# A minibinder against a pentapeptide repeat-containing protein

The starting design is an 81-residue helical minibinder that rests mainly its third and fourth helices against loops and helices of its target, a pentapeptide repeat-containing protein. Every structure and binding effect here is computed rather than measured.

Target sequence: MNNDELRKILEAHKVWVDSMGEKGRKANLSGANLRGADLRGANLRGANLRGADLPDHTFVIMGEIYPITITNGEYLRAGCQHHSVEKWRKFSKEEIVDMDGRKALEFYPRLLDILDFYLGKGERPDWLDNTGQ

Starting design: PSFMELAQEYGELMRRGEYDSERTKALAEEMSRRSPEFAKLDRLQRKKRERIAEDPDLQEDFQYHLQRIAQIEKRREKARQ

In silico complex, binder last:
């Protein structure tokens, strides 16, 4: 699969996601060789990735309270929130609460644990030192 | 209450399977008045209601769009201030 084909598939998929399934086309990347692909910025929600070879540092994580994907080691999507890893590590408490209230606030340390596990330890916002209070 | 607060309550009701309670209906009506995007989601969800109760993937899809709509409405509320 070349980059132009992949871009067209992902563009149609974005329309499918944004239209709640009424328009566009769900991505079928089953068995695709995506090593070396740039998936940063893509919304892979609902895409068929069965048997695909994913790029380095790209993970689809099931079973958390938010669906999580990490793309190319540089972006993390949690539910409808898609931000760079760098930005995720720098959010204020108020910004996290604005995403999904107390549920987001309580999950945020675990989200950072997930980043640390897959991508290596990084910085955490200072305000987390006081969250136990 | 803000749209986000209504959406959080509505989302929990939908997770518990309380699709037809008076509270669920009241929230859906108010949220539909405030948000064309939610009115669309609600219409589409009603067509799938039996399947959503039995299919966790359809429930997750609903929750995703509900949260996305809540973020849209939050930005609209800030823009009006």
């Amino acid at each position: 699969m070349n980059n132009d084909e992949l871009r067209k598939i992902l563009e149609a998929h974005k329309v499918w996601v944004d239209s709640m399934g009424e328009k566009g086309r769900k991505a079928n990347l089953s068995g695709a060789n995506l090593r070396g692909a740039d998936l940063r910025g893509a919304n892979l929600r609902g895409a068929n990735l069965r048997g695909a070879d994913l790029p380095d540092h790209t993970f689809v994580i099931m079973g958390e309270i938010y669906p999580i994907t990490i793309t190319n080691g540089e972006y993390l999507r949690a539910g409808c929130q898609h931000h760079s890893v760098e930005k995720w590590r720098k959010f204020s408490k108020e910004e996290i609460v604005d995403m999904d209230g107390r549920k987001a606030l309580e999950f945020y340390p675990r989200l950072l644990d997930i980043l640390d596990f897959y991508l290596g330890k990084g910085e955490r916002p200072d305000w987390l030192d006081n969250t136990g209070q | 209450p803000s749209f986000m607060e209504l959406a959080q309550e509505y989302g929990e009701l939908m997770r518990r399977g309380e699709y037809d309670s008076e509270r669920t209906k009241a929230l859906a009506e108010e949220m539909s008045r405030r948000s064309p995007e939610f009115a669309k989601l609600d219409r589409l969800q009603r067509k799938k209601r039996e399947r959503i109760a039995e299919d966790p993937d359809l429930q997750e899809d609903f929750q995703y769009h509900l949260q996305r709509i809540a973020q849209i409405e939050k930005r609209r509320e800030k823009a009006r201030q």

The binder's L41, L44 and H65 gather around target M20, while its Y64 lies against target V17 and C80. Salt bridges reach target E22, R45 and D98. Each trial alters the best design so far, called the parent, and "position" always refers to the binder.

1. Would a variant with L to N at position 41 and Q to K at position 71 outcompete the parent? No, it is predicted to lose heavily. In the parent, L41 touches target M20 and Q71 hydrogen-bonds to the backbone of target D98 and M99. The variant cannot be placed reliably, and losing either interaction could be responsible.

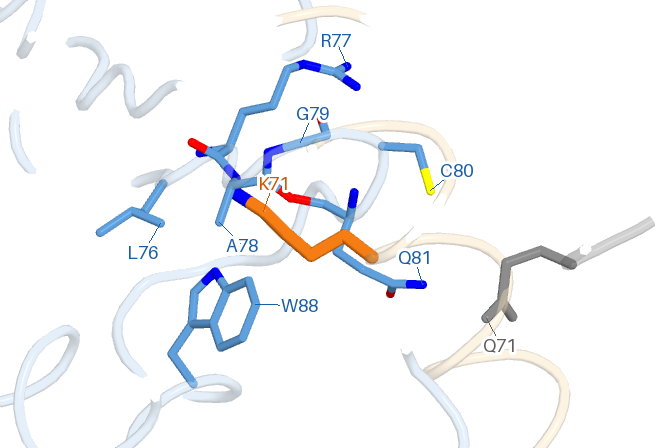
Q to K at position 71, overlaid on the parent's pose near target G79, C80 and Q81, with the old side chain gray, the new one orange and target residues blue. These views use one predicted model apiece and draw its polar contacts as dashes; a bond that most other predictions lack is treated as absent in the text.

2. What is the verdict on E to F at position 60 with Y to N at position 64? Strongly detrimental, by prediction, with no dependable pose. Binder E60 pairs with target R45, and binder Y64 contacts target V17, R45, G79 and C80 while hydrogen-bonding to N43. Phenylalanine lacks the charge, and asparagine probably cannot fill the ring's space.

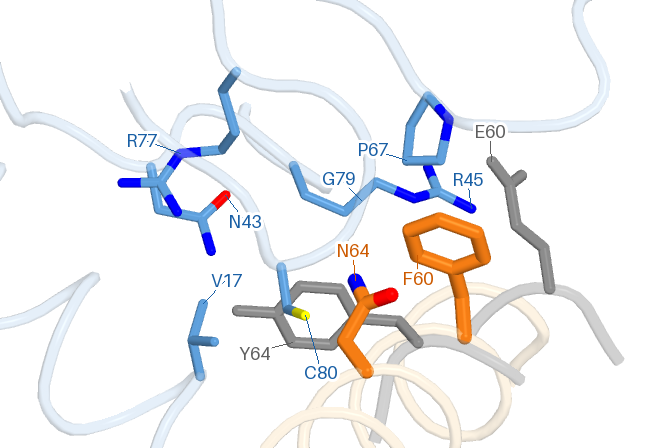
Y to N at position 64 and E to F at position 60, near target V17, R45 and C80.

3. How do K to D at position 40 and E to L at position 60 affect binding? Negatively, the prediction says. The parent's K40 and E60 form salt bridges with target E22 and R45, respectively. The new pose is uncertain, but leucine cannot pair charges and aspartate might repel target E22.

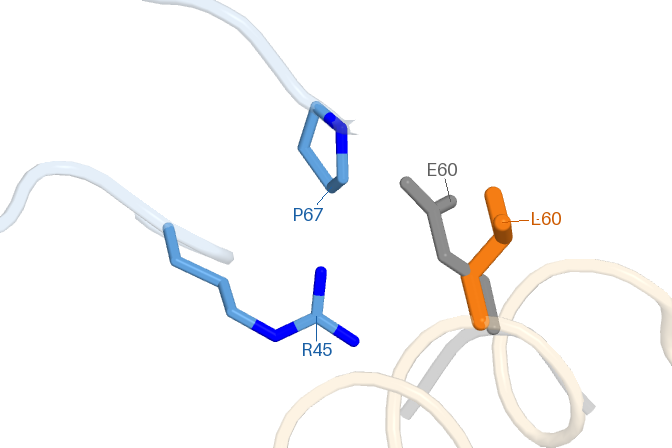
E to L at position 60, beside target R45 and P67.

4. Do K to Y at position 48 and D to A at position 61 make a better binder? No, a poorer one is predicted. Binder K48 has no stable contact, while binder D61 pairs with target R45. Alanine removes that salt bridge and offers little surface in return, but without a trustworthy pose the cause stays open.

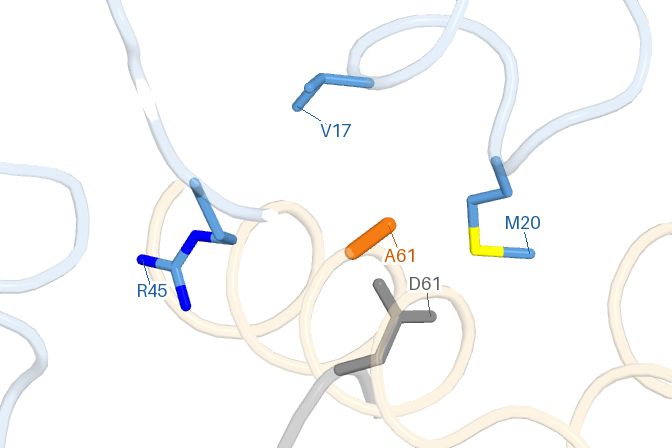
D to A at position 61, near target V17, M20 and R45.

5. With R to L at position 68 and Q to R at position 71, is the binder better, worse or equivalent? Much worse, as modelled, and its placement is unresolved. Binder R68 only grazes target D18, M20 and C80. The longer arginine at position 71 may fit poorly where glutamine bonds to the target backbone, though either substitution could contribute.

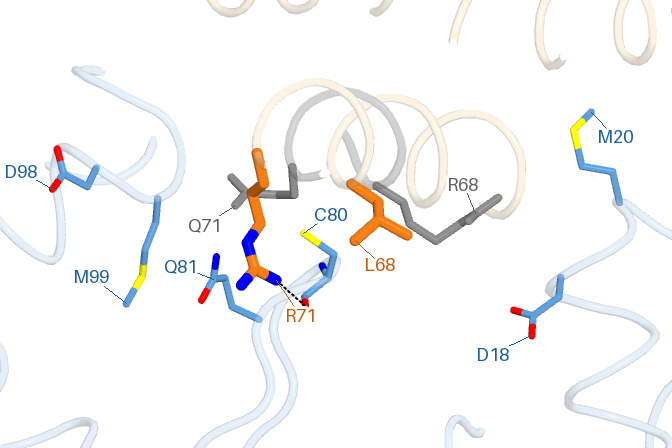
Q to R at position 71 and R to L at position 68, near target C80, D98 and M99.

6. Does Q to I at both positions 67 and 71 favour or disfavour binding? It is predicted to disfavour binding strongly, and no clear pose emerges. The parent's Q67 hydrogen-bonds to target D100, and its Q71 to the neighbouring target backbone. Isoleucine side chains can make neither interaction, which plausibly explains the loss.

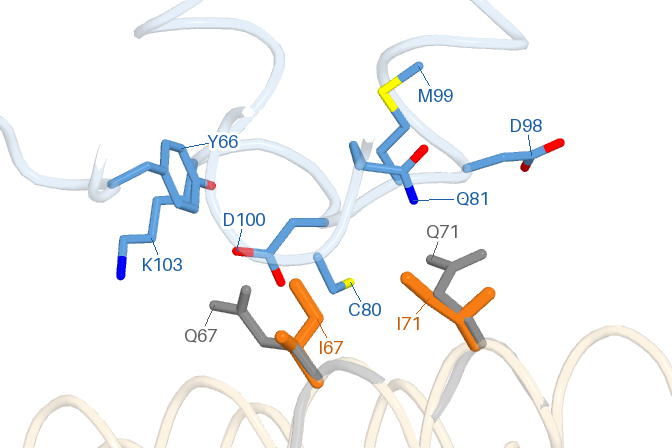
Q to I at positions 67 and 71, overlaid on the parent's pose near target C80, D98, M99 and D100.

7. Would a variant with Y to L at position 64 and R to H at position 68 beat the parent? No, it is expected to fall far behind, with no settled pose. Leucine stays hydrophobic but lacks tyrosine's broad ring over target V17 and C80. That seems likelier to matter than position 68's glancing contacts, though the two are not separated.

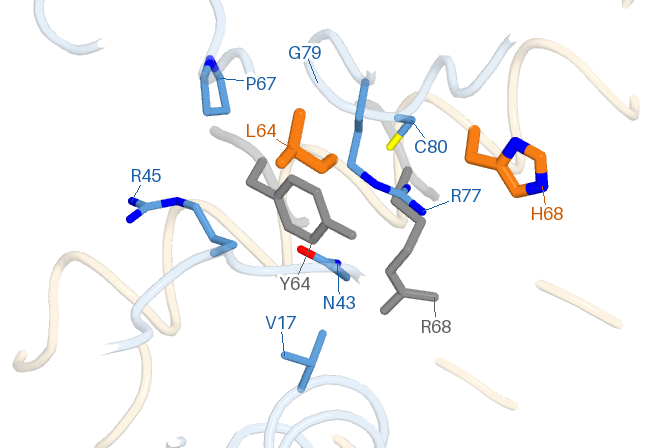
Y to L at position 64 and R to H at position 68, near target V17, N43 and C80.

8. What is the verdict on H to I at position 65 with Q to I at position 67? Very detrimental, according to the computation. The parent's H65 leans on target M20, and its Q67 meets target C80 and D100. The variant has no reliable pose; a lost hydrogen bond or poorly fitting branched side chains could be why.

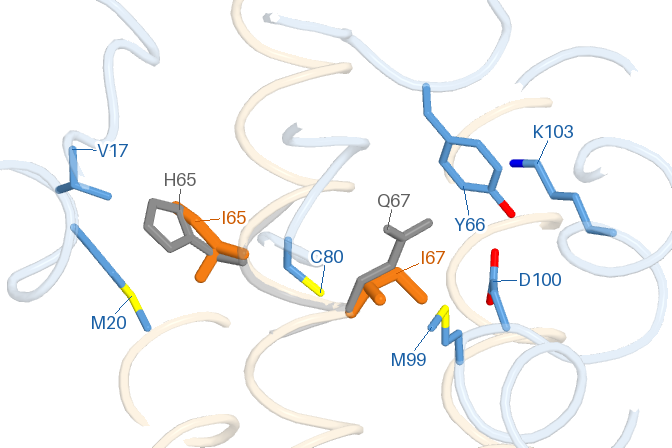
Q to I at position 67 and H to I at position 65, overlaid on the parent's pose near target M20, C80 and D100.

9. What impact do E to P at position 22 and D to V at position 61 have? A large positive one is predicted, and this variant becomes the parent. Position 22 makes no lasting contact either way. Position 61 trades its salt bridge with target R45 for packing against target W16, V17 and M20, nonpolar residues that plausibly suit valine. The pose shifts, bringing binder M4 onto target M99 and D100, and binder K48 onto target M20. Binder R15 leaves the like-charged target K103, while binder K40 loses its salt bridge.

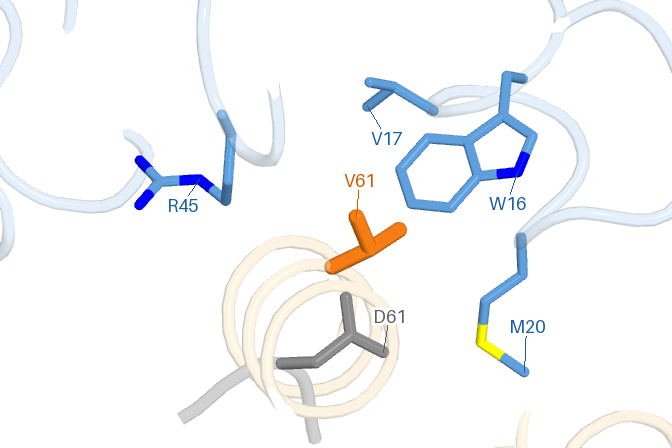
D to V at position 61, with target W16, V17, M20 and R45.

10. Do M to L at position 4 and V to D at position 61 improve on the parent? No, the predicted binding is far poorer. Binder L4 keeps target D100 but loses M99. Binder D61 regains target R45 at the expense of the hydrophobic patch. This reversal supports valine's importance, although neither trial changes position 61 alone.

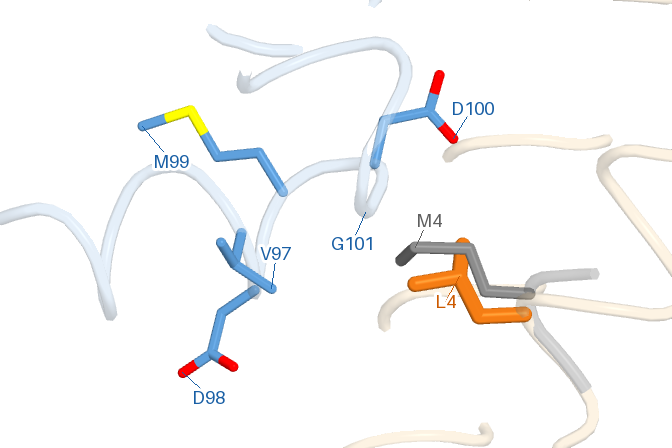
M to L at position 4, beside target M99 and D100.

11. Is the binder better, worse or equivalent with D to Y at position 42 and H to N at position 65? Far worse, by prediction. Position 42 has no regular target contact in either form. Binder N65 keeps histidine's hydrogen bond to the backbone of target V17 but loses its packing against D18 and M20, suggesting that the ring matters. Binder M4 and K48 also lose target M99 and M20, respectively.

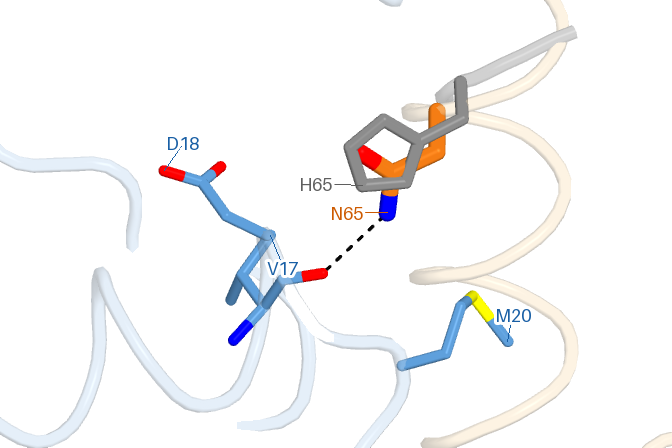
H to N at position 65, with target V17, D18 and M20.

12. Do Q to R at position 45 and K to H at position 74 favour or disfavour binding? They favour it, as computed, and both pass into the new parent. Binder Q45 only brushes target M20, and its replacement holds no steady contact. Binder H74 keeps lysine's packing against target D98 and adds a hydrogen bond, a possible source of the pair's gain.

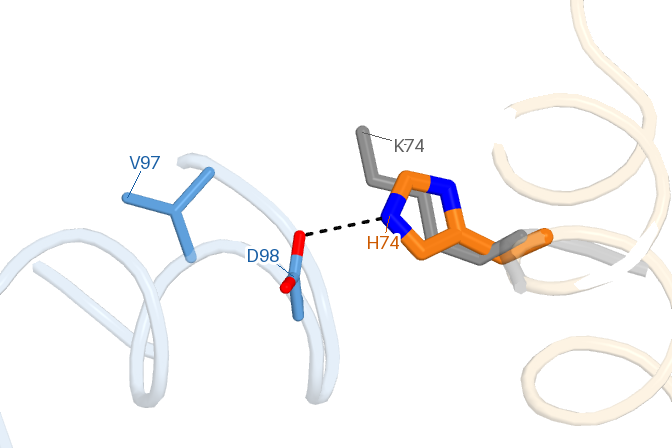
K to H at position 74, beside target V97 and D98.

13. Would a variant with L to F at position 58 and R to K at position 68 outcompete the parent? No, it is predicted to lose. Position 58 extends its reach from target M20 to W16 and G21, and position 68 keeps target C80. Binder L44, however, loses target M20, so the ring may disturb neighbouring packing.

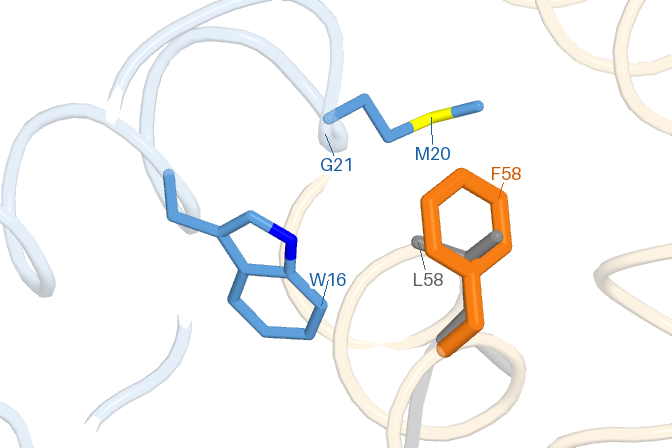
L to F at position 58, with target W16, M20 and G21.

14. What is the verdict on F to H at position 62 with R to Q at position 75? Severely detrimental in the model, which gives no convincing pose. Binder F62 rests on target M20, whereas binder R75 has no persistent contact. The more polar histidine may be a poor partner for methionine.

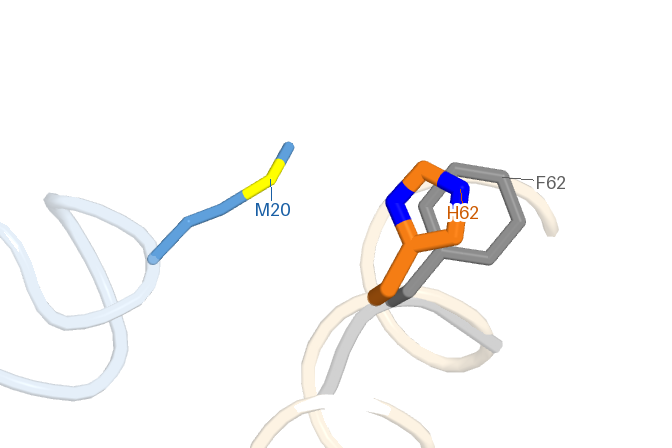
F to H at position 62, beside target M20.

15. How do F to V at position 62 and H to T at position 74 affect binding? The expected effect is negative. Binder V62 scarcely reaches target M20, and binder T74 only skims target D98, without the hydrogen bond. Both side chains appear too short, and either could account for the decline.

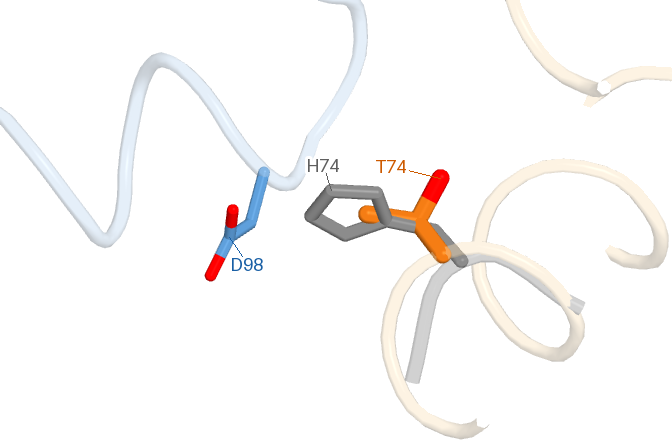
H to T at position 74, beside target D98.

16. Do D to E at position 57 and Y to R at position 64 make a better binder? No, a much poorer one is predicted, with its placement uncertain. The parent's D57 forms a salt bridge with target K26, and its Y64 covers target V17 and C80. Glutamate preserves the charge, so arginine on that nonpolar surface is the likelier problem.

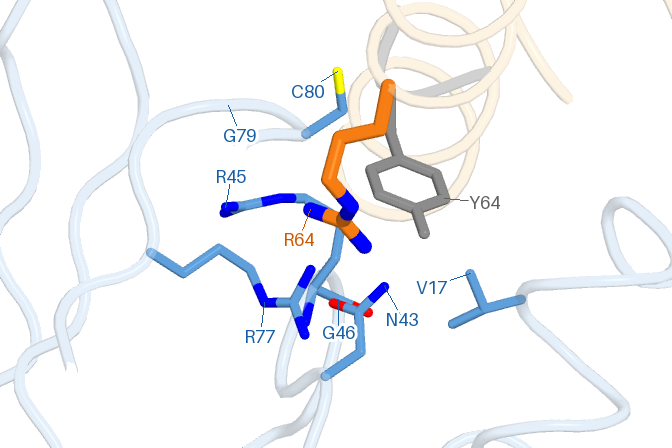
Y to R at position 64, overlaid on the parent's pose near target V17, R45 and C80.

17. With E to N at position 12 and L to M at position 58, is the binder better, worse or equivalent? About equivalent, by prediction, so the parent stays. Position 12 loses only a marginal contact with target K103. Binder M58 keeps target M20 and adds W16, and binder Q8 reaches target K103, but these extra contacts bring no evident benefit.

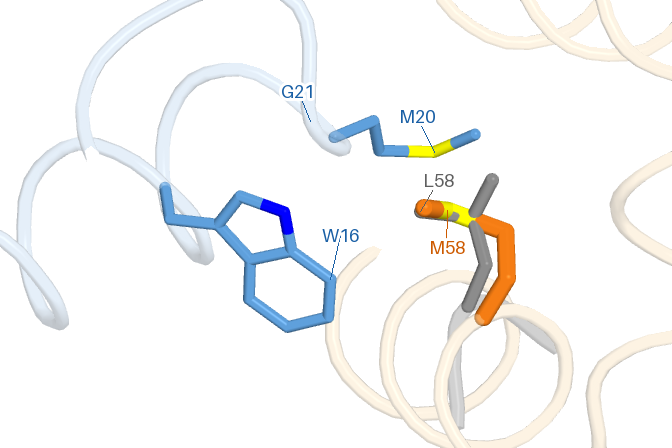
L to M at position 58, with target W16, M20 and G21.

The best design comes from trial 12 and is predicted to bind far better than the start. It carries E to P at position 22, Q to R at position 45, D to V at position 61 and K to H at position 74.

Final design: PSFMELAQEYGELMRRGEYDSPRTKALAEEMSRRSPEFAKLDRLRRKKRERIAEDPDLQEVFQYHLQRIAQIEHRREKARQ

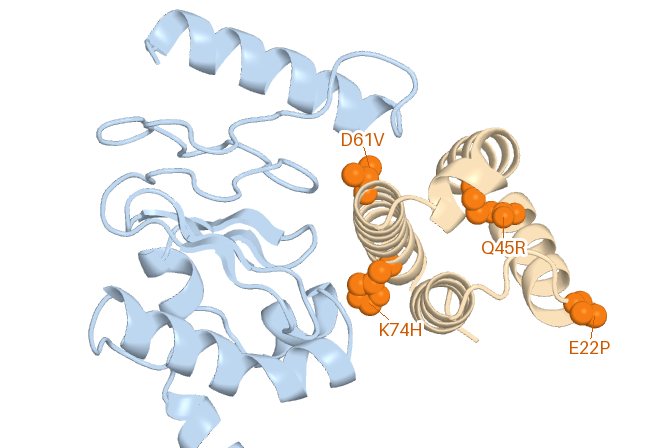
The final complex, with the target pale blue, the binder pale orange and side chains that differ from the start as orange spheres.

The predictions favour a binder that covers target W16, V17, M20 and C80 with well-fitted hydrophobic and ring-bearing side chains: L41, L44, V61, F62, Y64 and H65, with leucine or methionine at position 58. Beside this core, they favour hydrogen-bonding groups, with binder Q67 and Q71 at target C80, Q81 and M99, and binder H74 at target D98. At the edges, binder K47 and K48 pair with target E22, binder D57 with target K26, and binder K78 with target D98.

Because substitutions come in pairs, advice on any single position is an inference. With that caution, the predictions argue against aspartate at position 61, phenylalanine at 58, a smaller or more polar residue at 62, removing the rings at 64 and 65, isoleucine at 67, and isoleucine or a positive charge at 71.